A phenylalanine on a short helix, with a proline, a leucine and a tryptophan nearby, marked the site addressed on the DUF2555 domain-containing protein from Prochlorococcus. A 79-residue minibinder was modified in successive rounds, each starting from the running best. Every structure and outcome described here reflects how a computational model saw the interface, and none was measured in a laboratory.

Target sequence: MKFISENQISAELVNSFDEEMTIELAKRLEEDNYNTPFDGLKDWHLLRALAINRPELTTNYIHLLDQEPFDEN

Starting binder sequence: SNGSGNEESEKEIEKRAVKIMRKYVPKLERIAKLKKNGGDEKEIEKKIEEVADLVKKRLPDISREKIKETAEKYVDFLA

Predicted starting complex, target first:
């Protein structure tokens, strides 16, 4: 059975989000006052997952995701 | 507070590297999946080195060793 760890963002977590939770998430990302870089990365990946699966929640917070053109080369 | 000490400077370096690595999330996710599925350790290291090379181009002031170390942490974070 596949194990959902605290490092992985589940569909269950994404579907549980509401507007208030999204505001708090965006506030933490905007303040960028995390104890470790990876604590911020967890929130960043959560916002990214919300933008993909729950775009109605994230319309005003897209600027917090890096929107640079993909540069794989 | 300003991150001018050795410990604070390392956290700021890691933060800079992570922000660049977010551009390569699809590659990092594939590596994390390979690692989670018990993939060959030498193949995993080679793929991490490839990402580190891409990141190094954007962060010439940060040692390649530190970039590789940070990429390994990111892969573990995703796995």
């Amino acid at each position: 059975m596949k194990f959902i760890s605290e490092n992985q963002i589940s569909a269950e977590l994404v579907n549980s989000f509401d507007e208030e939770m999204t505001i708090e998430l965006a506030k933490r990302l905007e303040e960028d006052n995390y104890n470790t870089p990876f604590d911020g990365l967890k929130d960043w990946h959560l916002l990214r997952a919300l933008a993909i699966n729950r775009p109605e929640l994230t319309t005003n917070y897209i600027h917090l995701l890096d929107q640079e053109p993909f540069d794989e080369n | 507070s300003n991150g001018s000490g050795n410990e604070e400077s390392e956290k700021e370096i890691e933060k800079r590297a992570v922000k660049i690595m977010r551009k390569y999330v699809p590659k990092l996710e594939r590596i994390a999946k390979l690692k989670k599925n018990g993939g060959d350790e030498k193949e995993i290291e080679k793929k991490i080195e490839e990402v580190a090379d891409l990141v190094k181009k954007r962060l010439p002031d940060i040692s390649r060793e530190k970039i590789k170390e940070t990429a390994e942490k990111y892969v573990d974070f995703l796995a």

In the starting model, the binder met the target with its first and third helices. From helix 1, Val18, Arg22 and Val25 lay across target Phe38, Leu41, Trp44 and His45. Binder Lys15 and Lys19 formed salt bridges with target Asp32, and binder Glu29 formed one with target Arg48. From helix 3, Lys73, Tyr74 and Phe77 gathered around target Phe38.

Round 1 introduced D76N in helix 3, and predicted affinity was essentially unchanged. Binder Asp76 had only grazed target Asn7, and the asparagine made no lasting contact, suggesting that this peripheral charge mattered little. The starting design remained the running best.

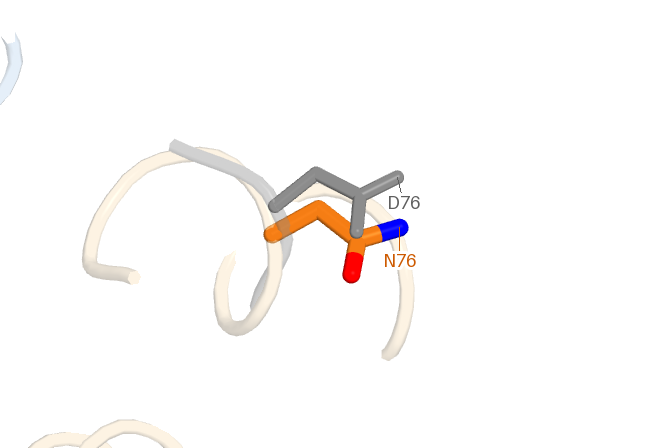
The D76N replacement, with the old side chain in gray and the new one in orange; target residues, blue in close-ups, were too distant to be drawn. Only one of the repeated predictions is pictured each time, with dashes for its possible hydrogen bonds; only those that persist from model to model count as bonds in the text.

Round 2 combined R58Y+D76A, in helices 2 and 3, and left predicted binding about level. The binder gave up glancing contacts from Arg58 to target Glu68 and from Asp76 to target Asn7, and neither new side chain engaged the target steadily. Binder Tyr74 also came away from target Phe38, at no evident net cost. The pair was not kept.

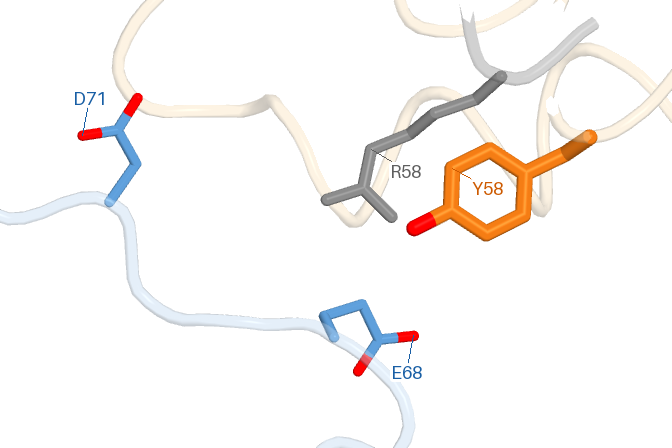
R58Y, shown with target Glu68 and Asp71.

In round 3, E14S+D76E was predicted to impair binding. Binder Glu14, in helix 1, had lightly touched target Pro37 and Phe38, while binder Asp76 had brushed target Asn7. The variant could not be placed reliably on the target, so no new contacts explained the result. The earlier tolerance at position 76 cast suspicion on E14S without establishing it as the cause, and both replacements were dropped.

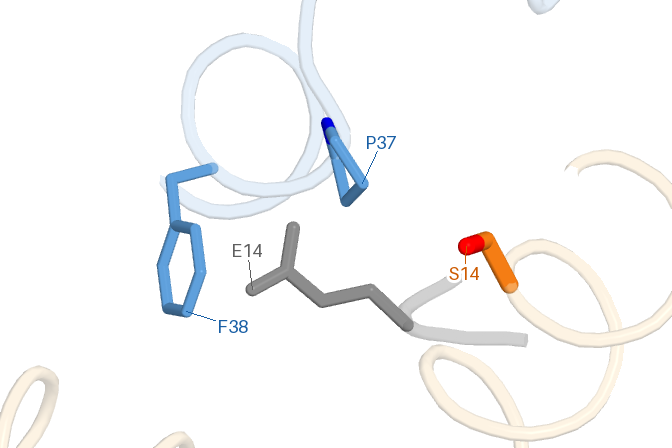
E14S beside target Pro37 and Phe38, with the variant superimposed on the earlier design's pose.

Round 4 placed P26L in helix 1, and the design was predicted to bind better. Binder Pro26 had skimmed target Phe70, and the leucine made similarly faint contact with target Arg48 and Glu72. The clearer changes lay nearby: binder Lys23 settled against target Phe70, and binder Val25 exchanged target His45 for Arg48. Proline lacks the amide hydrogen needed for regular helical bonding, so its removal may have let this stretch of helix sit more favorably. P26L entered the running best.

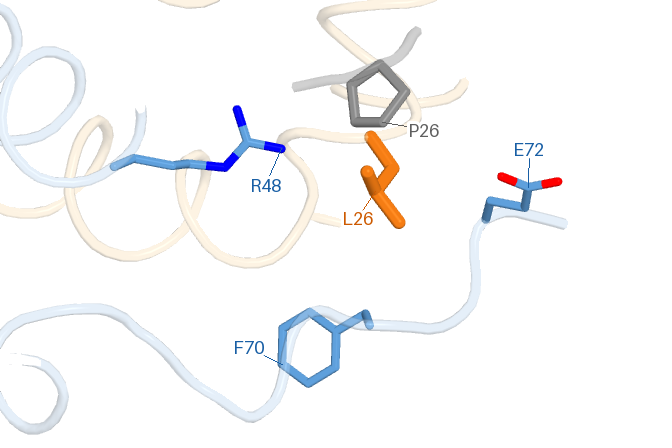
P26L, with target Arg48, Phe70 and Glu72.

With R22L+A79Y in round 5, predicted affinity fell. Binder Arg22 had rested against target Leu41 and Trp44 while forming a salt bridge with target Asp66, and leucine preserved only the hydrophobic contacts. Binder Val18 gained target Pro37, but binder Val25 lost target Arg48. Because position 79, at the binder's C terminus, held no stable contact before or after, the missing salt bridge was the likelier cause. The variant was set aside.

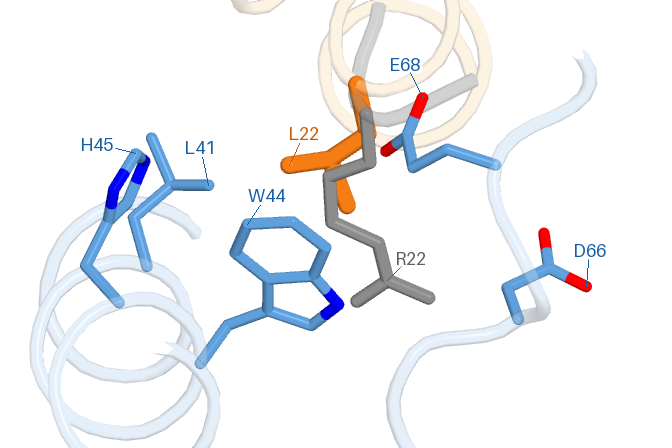
R22L among target Leu41, Trp44, His45, Asp66 and Glu68.

Round 6 tested K11Y, near the start of helix 1, which was predicted to improve binding. Binder Lys11 had offered a hydrogen bond to the backbone of target Asn35. The tyrosine bonded instead to the backbone of target Tyr34 and lay against target Asn35, Thr36 and Pro37. A broad ring with a polar tip plausibly suited this loop because it could both cover surface and satisfy an exposed backbone group. K11Y was carried forward with P26L.

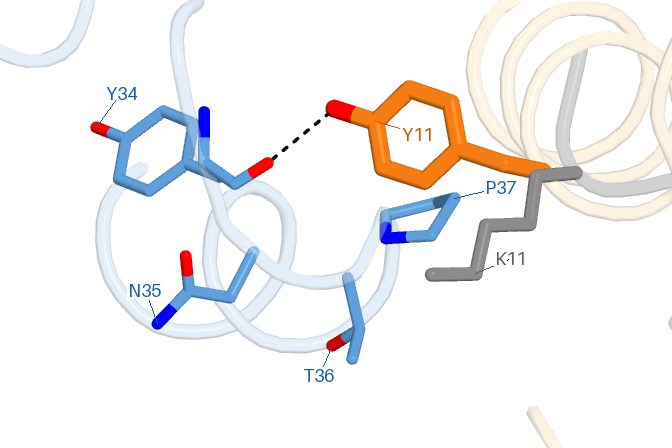
K11Y alongside target Tyr34, Asn35, Thr36 and Pro37.

The round 7 variant, V18T+R22W, was predicted to bind far more weakly. In the middle of helix 1, binder Val18 had contacted target Phe38 and Leu41, and binder Arg22 had spanned target Leu41, Trp44 and Asp66. No dependable arrangement of the new complex emerged. A hydroxyl in a hydrophobic patch or a bulky ring in place of a salt bridge could each have been responsible, and neither replacement was retained.

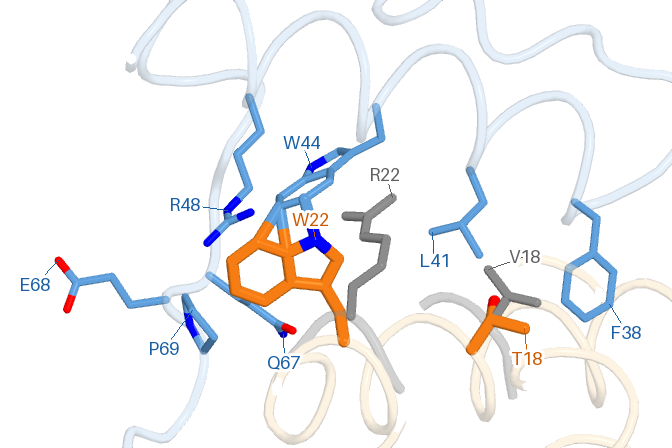
V18T+R22W, with target residues including Phe38, Leu41, Trp44 and Arg48.

Round 8 made E14D+E29K in helix 1, and predicted affinity fell sharply. Binder Glu14 by then lay against target Pro37 and Phe38, whereas the shorter aspartate reached only Pro37. The charge reversal at binder position 29 broke the salt bridge with target Arg48 and put two positive groups close together, although the lysine found target Glu6. Binder Val25 also lost target Arg48, and binder Tyr74 and Phe77 both lost target Phe38. Repulsion and poorer packing may both have contributed, and the running best stood.

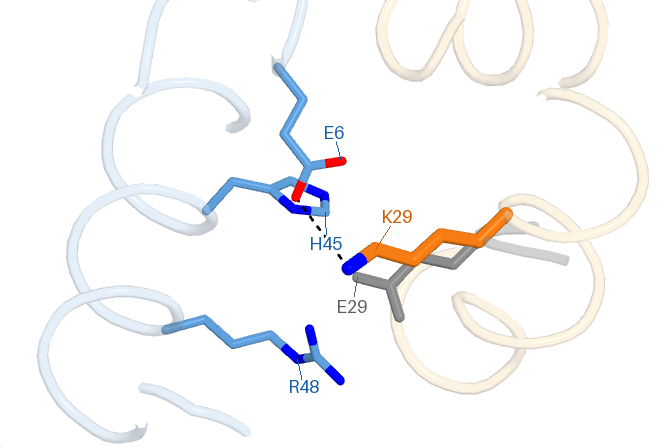
E29K, shown with target Glu6, His45 and Arg48.

K15I, in round 9, was predicted to impair binding severely. From helix 1, binder Lys15 had touched target Pro37 and Asp32, pairing its charge with the latter. Isoleucine kept only the proline contact, and a new contact between binder Ile20 and target Phe70 did not compensate. The position appeared to need a long side chain ending in a positive charge, so the lysine stayed.

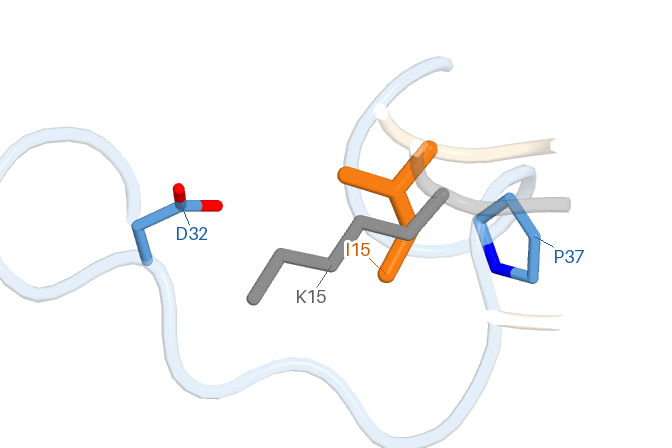
K15I next to target Asp32 and Pro37.

Round 10 paired E14A+K23F, both in helix 1, giving a design predicted to bind much worse. Alanine at binder position 14 lost target Phe38 and scarcely reached Pro37. Binder Phe23 lay against target Gln67 and Pro69, whereas the lysine had met Phe70. Binder Leu78 gained target His45, but binder Tyr24 and Tyr74 lost target Phe70 and Phe38, respectively. Reduced coverage of these two target rings was a plausible explanation, though it could not be assigned to one replacement. Both were discarded.

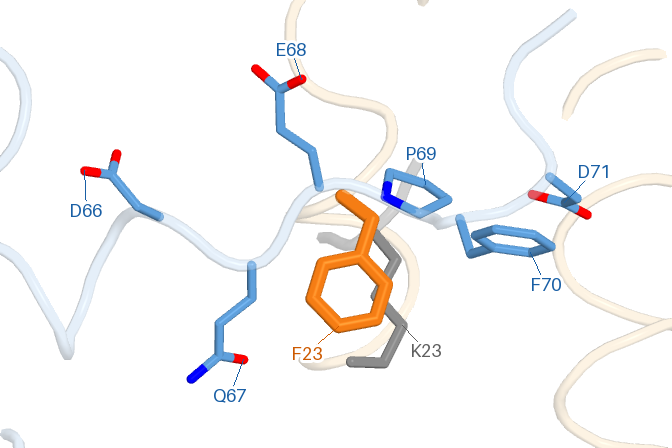
K23F and the target segment from Asp66 to Asp71.

In round 11, Y11R lowered predicted affinity. Like the original lysine, binder Arg11 hydrogen-bonded to the backbone of target Asn35. It still touched target Pro37 but lacked the tyrosine's packing against target Asn35 and Thr36 and its bond to the Tyr34 backbone. This supported the inference that the ring fitted the loop better than a flexible cation, and binder Tyr11 was kept.

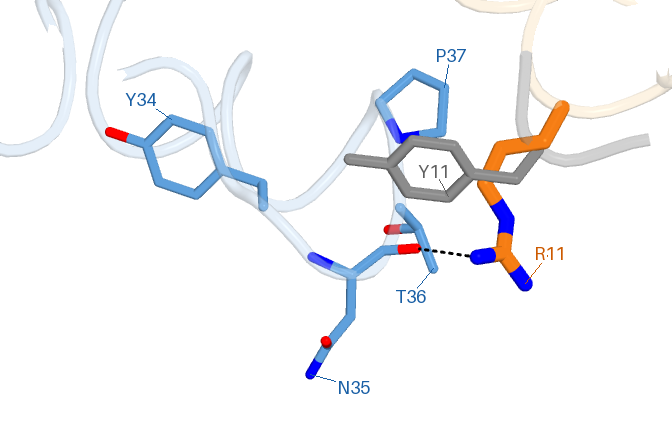
Y11R, with target Tyr34, Asn35, Thr36 and Pro37.

Round 12 restored the starting residue through L26P, and the design was predicted to bind more weakly. Binder Leu26 had only brushed target Arg48, and the proline had no persistent partner. Binder Val25 regained target His45, while binder Arg58 lost a contact it had acquired with target Phe70. As in round 4, helix geometry seemed a better explanation than direct contact. The leucine remained.

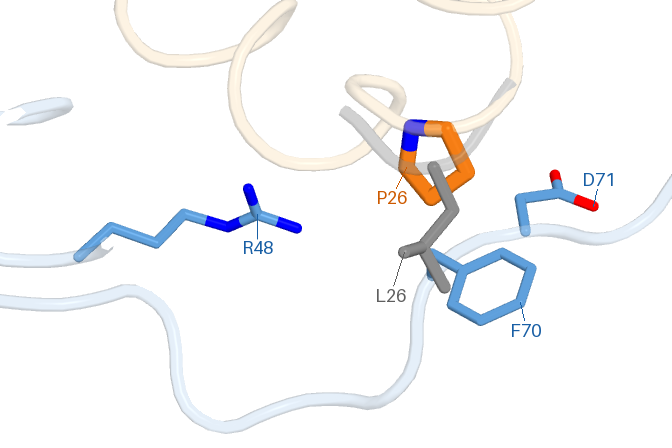
L26P near target Arg48, Phe70 and Asp71.

Round 13 examined V18S, and predicted affinity fell steeply. Binder Val18 had covered target Phe38 and Leu41, but serine left both and merely grazed target Pro37. Farther away, binder Tyr24 and Arg58 lost target Phe70. A small polar side chain was apparently a poor match for this hydrophobic patch, which suggested that the threonine could have contributed in round 7. The replacement was not adopted.

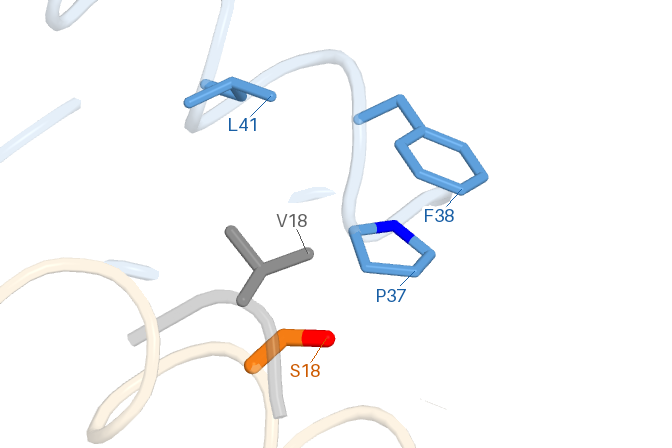
V18S, shown with target Pro37, Phe38 and Leu41.

The helix 1 replacement V25I, in round 14, was predicted to impair binding. Binder Val25 had sat against target Trp44 and Arg48, and isoleucine retained Arg48 but traded Trp44 for His45. The added carbon may have been hard to accommodate beside the tryptophan, even though the side chain stayed hydrophobic. The running best was unchanged.

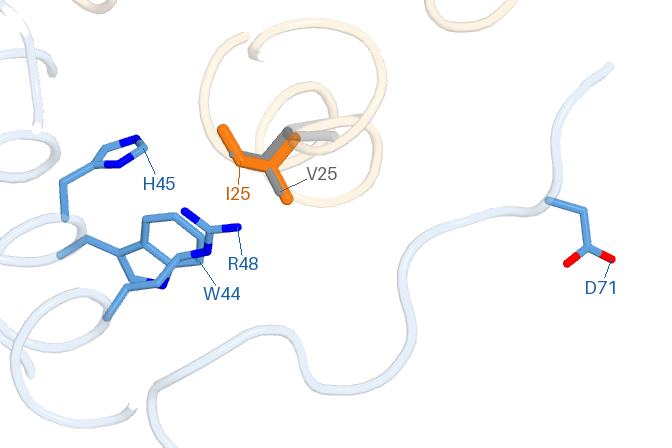
V25I among target Trp44, His45, Arg48 and Asp71.

Round 15 introduced R22F, and the variant was predicted to bind far worse. Its position on the target was uncertain, so the fate of binder Arg22's contacts with target Leu41, Trp44 and Asp66 could not be traced. Leucine, tryptophan and phenylalanine all lacked the charge to pair with Asp66, and the two rigid rings may also have fitted poorly. The arginine was retained.

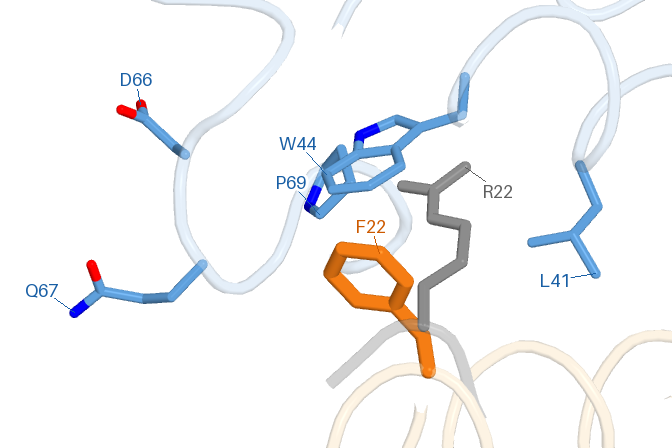
R22F, with target Leu41, Trp44, Asp66, Gln67 and Pro69.

With V18L+K27R in round 16, predicted affinity rose. Binder Leu18 maintained the valine's contacts with target Phe38 and Leu41 and extended to target Pro37. Farther along helix 1, binder Lys27 had made no consistent contact, whereas Arg27 formed a hydrogen bond through its backbone to target Asp71. Fuller hydrophobic packing, the new bond or both could have accounted for the gain, since neither replacement was tested alone. Both joined the running best.

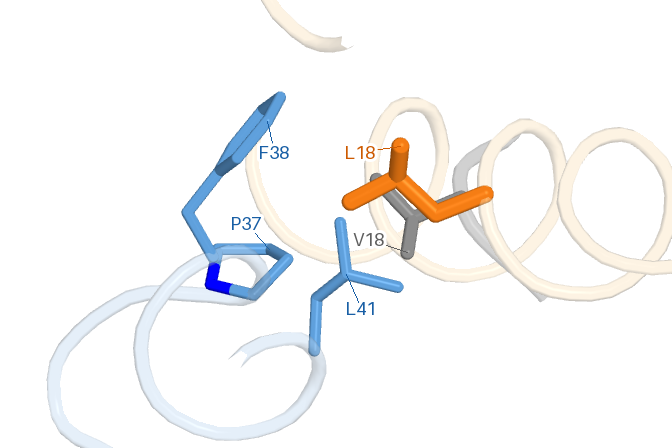
V18L beside target Pro37, Phe38 and Leu41.

Round 17 tried E7A+K57R, with no appreciable change in predicted binding. Binder position 7, in the N-terminal loop, and position 57, in helix 2, had no sustained contact with the target in either form, which was consistent with the neutral result. The pair was not carried forward.

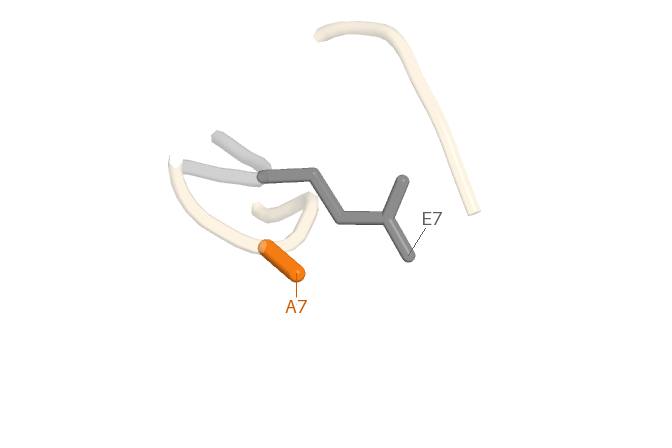
E7A, with no target residue near enough to be drawn.

The best design overall came from round 16 and carried K11Y+V18L+P26L+K27R. It was predicted to bind far more tightly than the starting design, and its interface was modelled with confidence.

Final binder sequence: SNGSGNEESEYEIEKRALKIMRKYVLRLERIAKLKKNGGDEKEIEKKIEEVADLVKKRLPDISREKIKETAEKYVDFLA

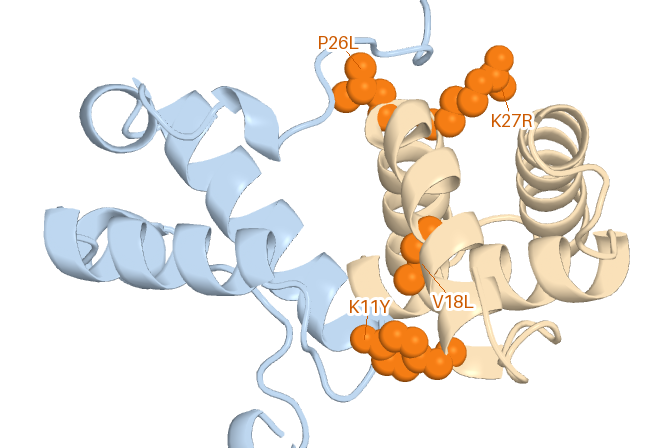
The whole final complex, with the target in pale blue, the binder in pale orange and the side chains that differ from the start as orange spheres.

Taken together, the predictions favored a binder that covered target Pro37, Phe38 and Leu41 with a hydrophobic side chain at position 18, leucine in the best design. Binder Tyr74 and Phe77 added aromatic packing from helix 3, although neither was varied. Binder Glu14 bordered the same patch and seemed worth keeping, but it was only ever replaced together with another residue. At binder position 11, tyrosine was preferred to lysine or arginine against the target stretch from Tyr34 to Pro37.

Around this center, the predictions favored complementary charges: binder Lys15 and the untested Lys19 toward target Asp32, binder Arg22 reaching across target Leu41 and Trp44 to Asp66, and probably binder Glu29 toward target Arg48. They also favored valine over isoleucine at binder position 25 and leucine over proline at 26, within a segment whose residues 23 to 27 met target Asp66, Phe70 and Asp71. The changes to avoid were a small polar residue at binder position 18, hydrophobic substitutes for the cations at 15 and 22, proline at 26 and, on the evidence of a paired replacement, a positive charge facing target Arg48.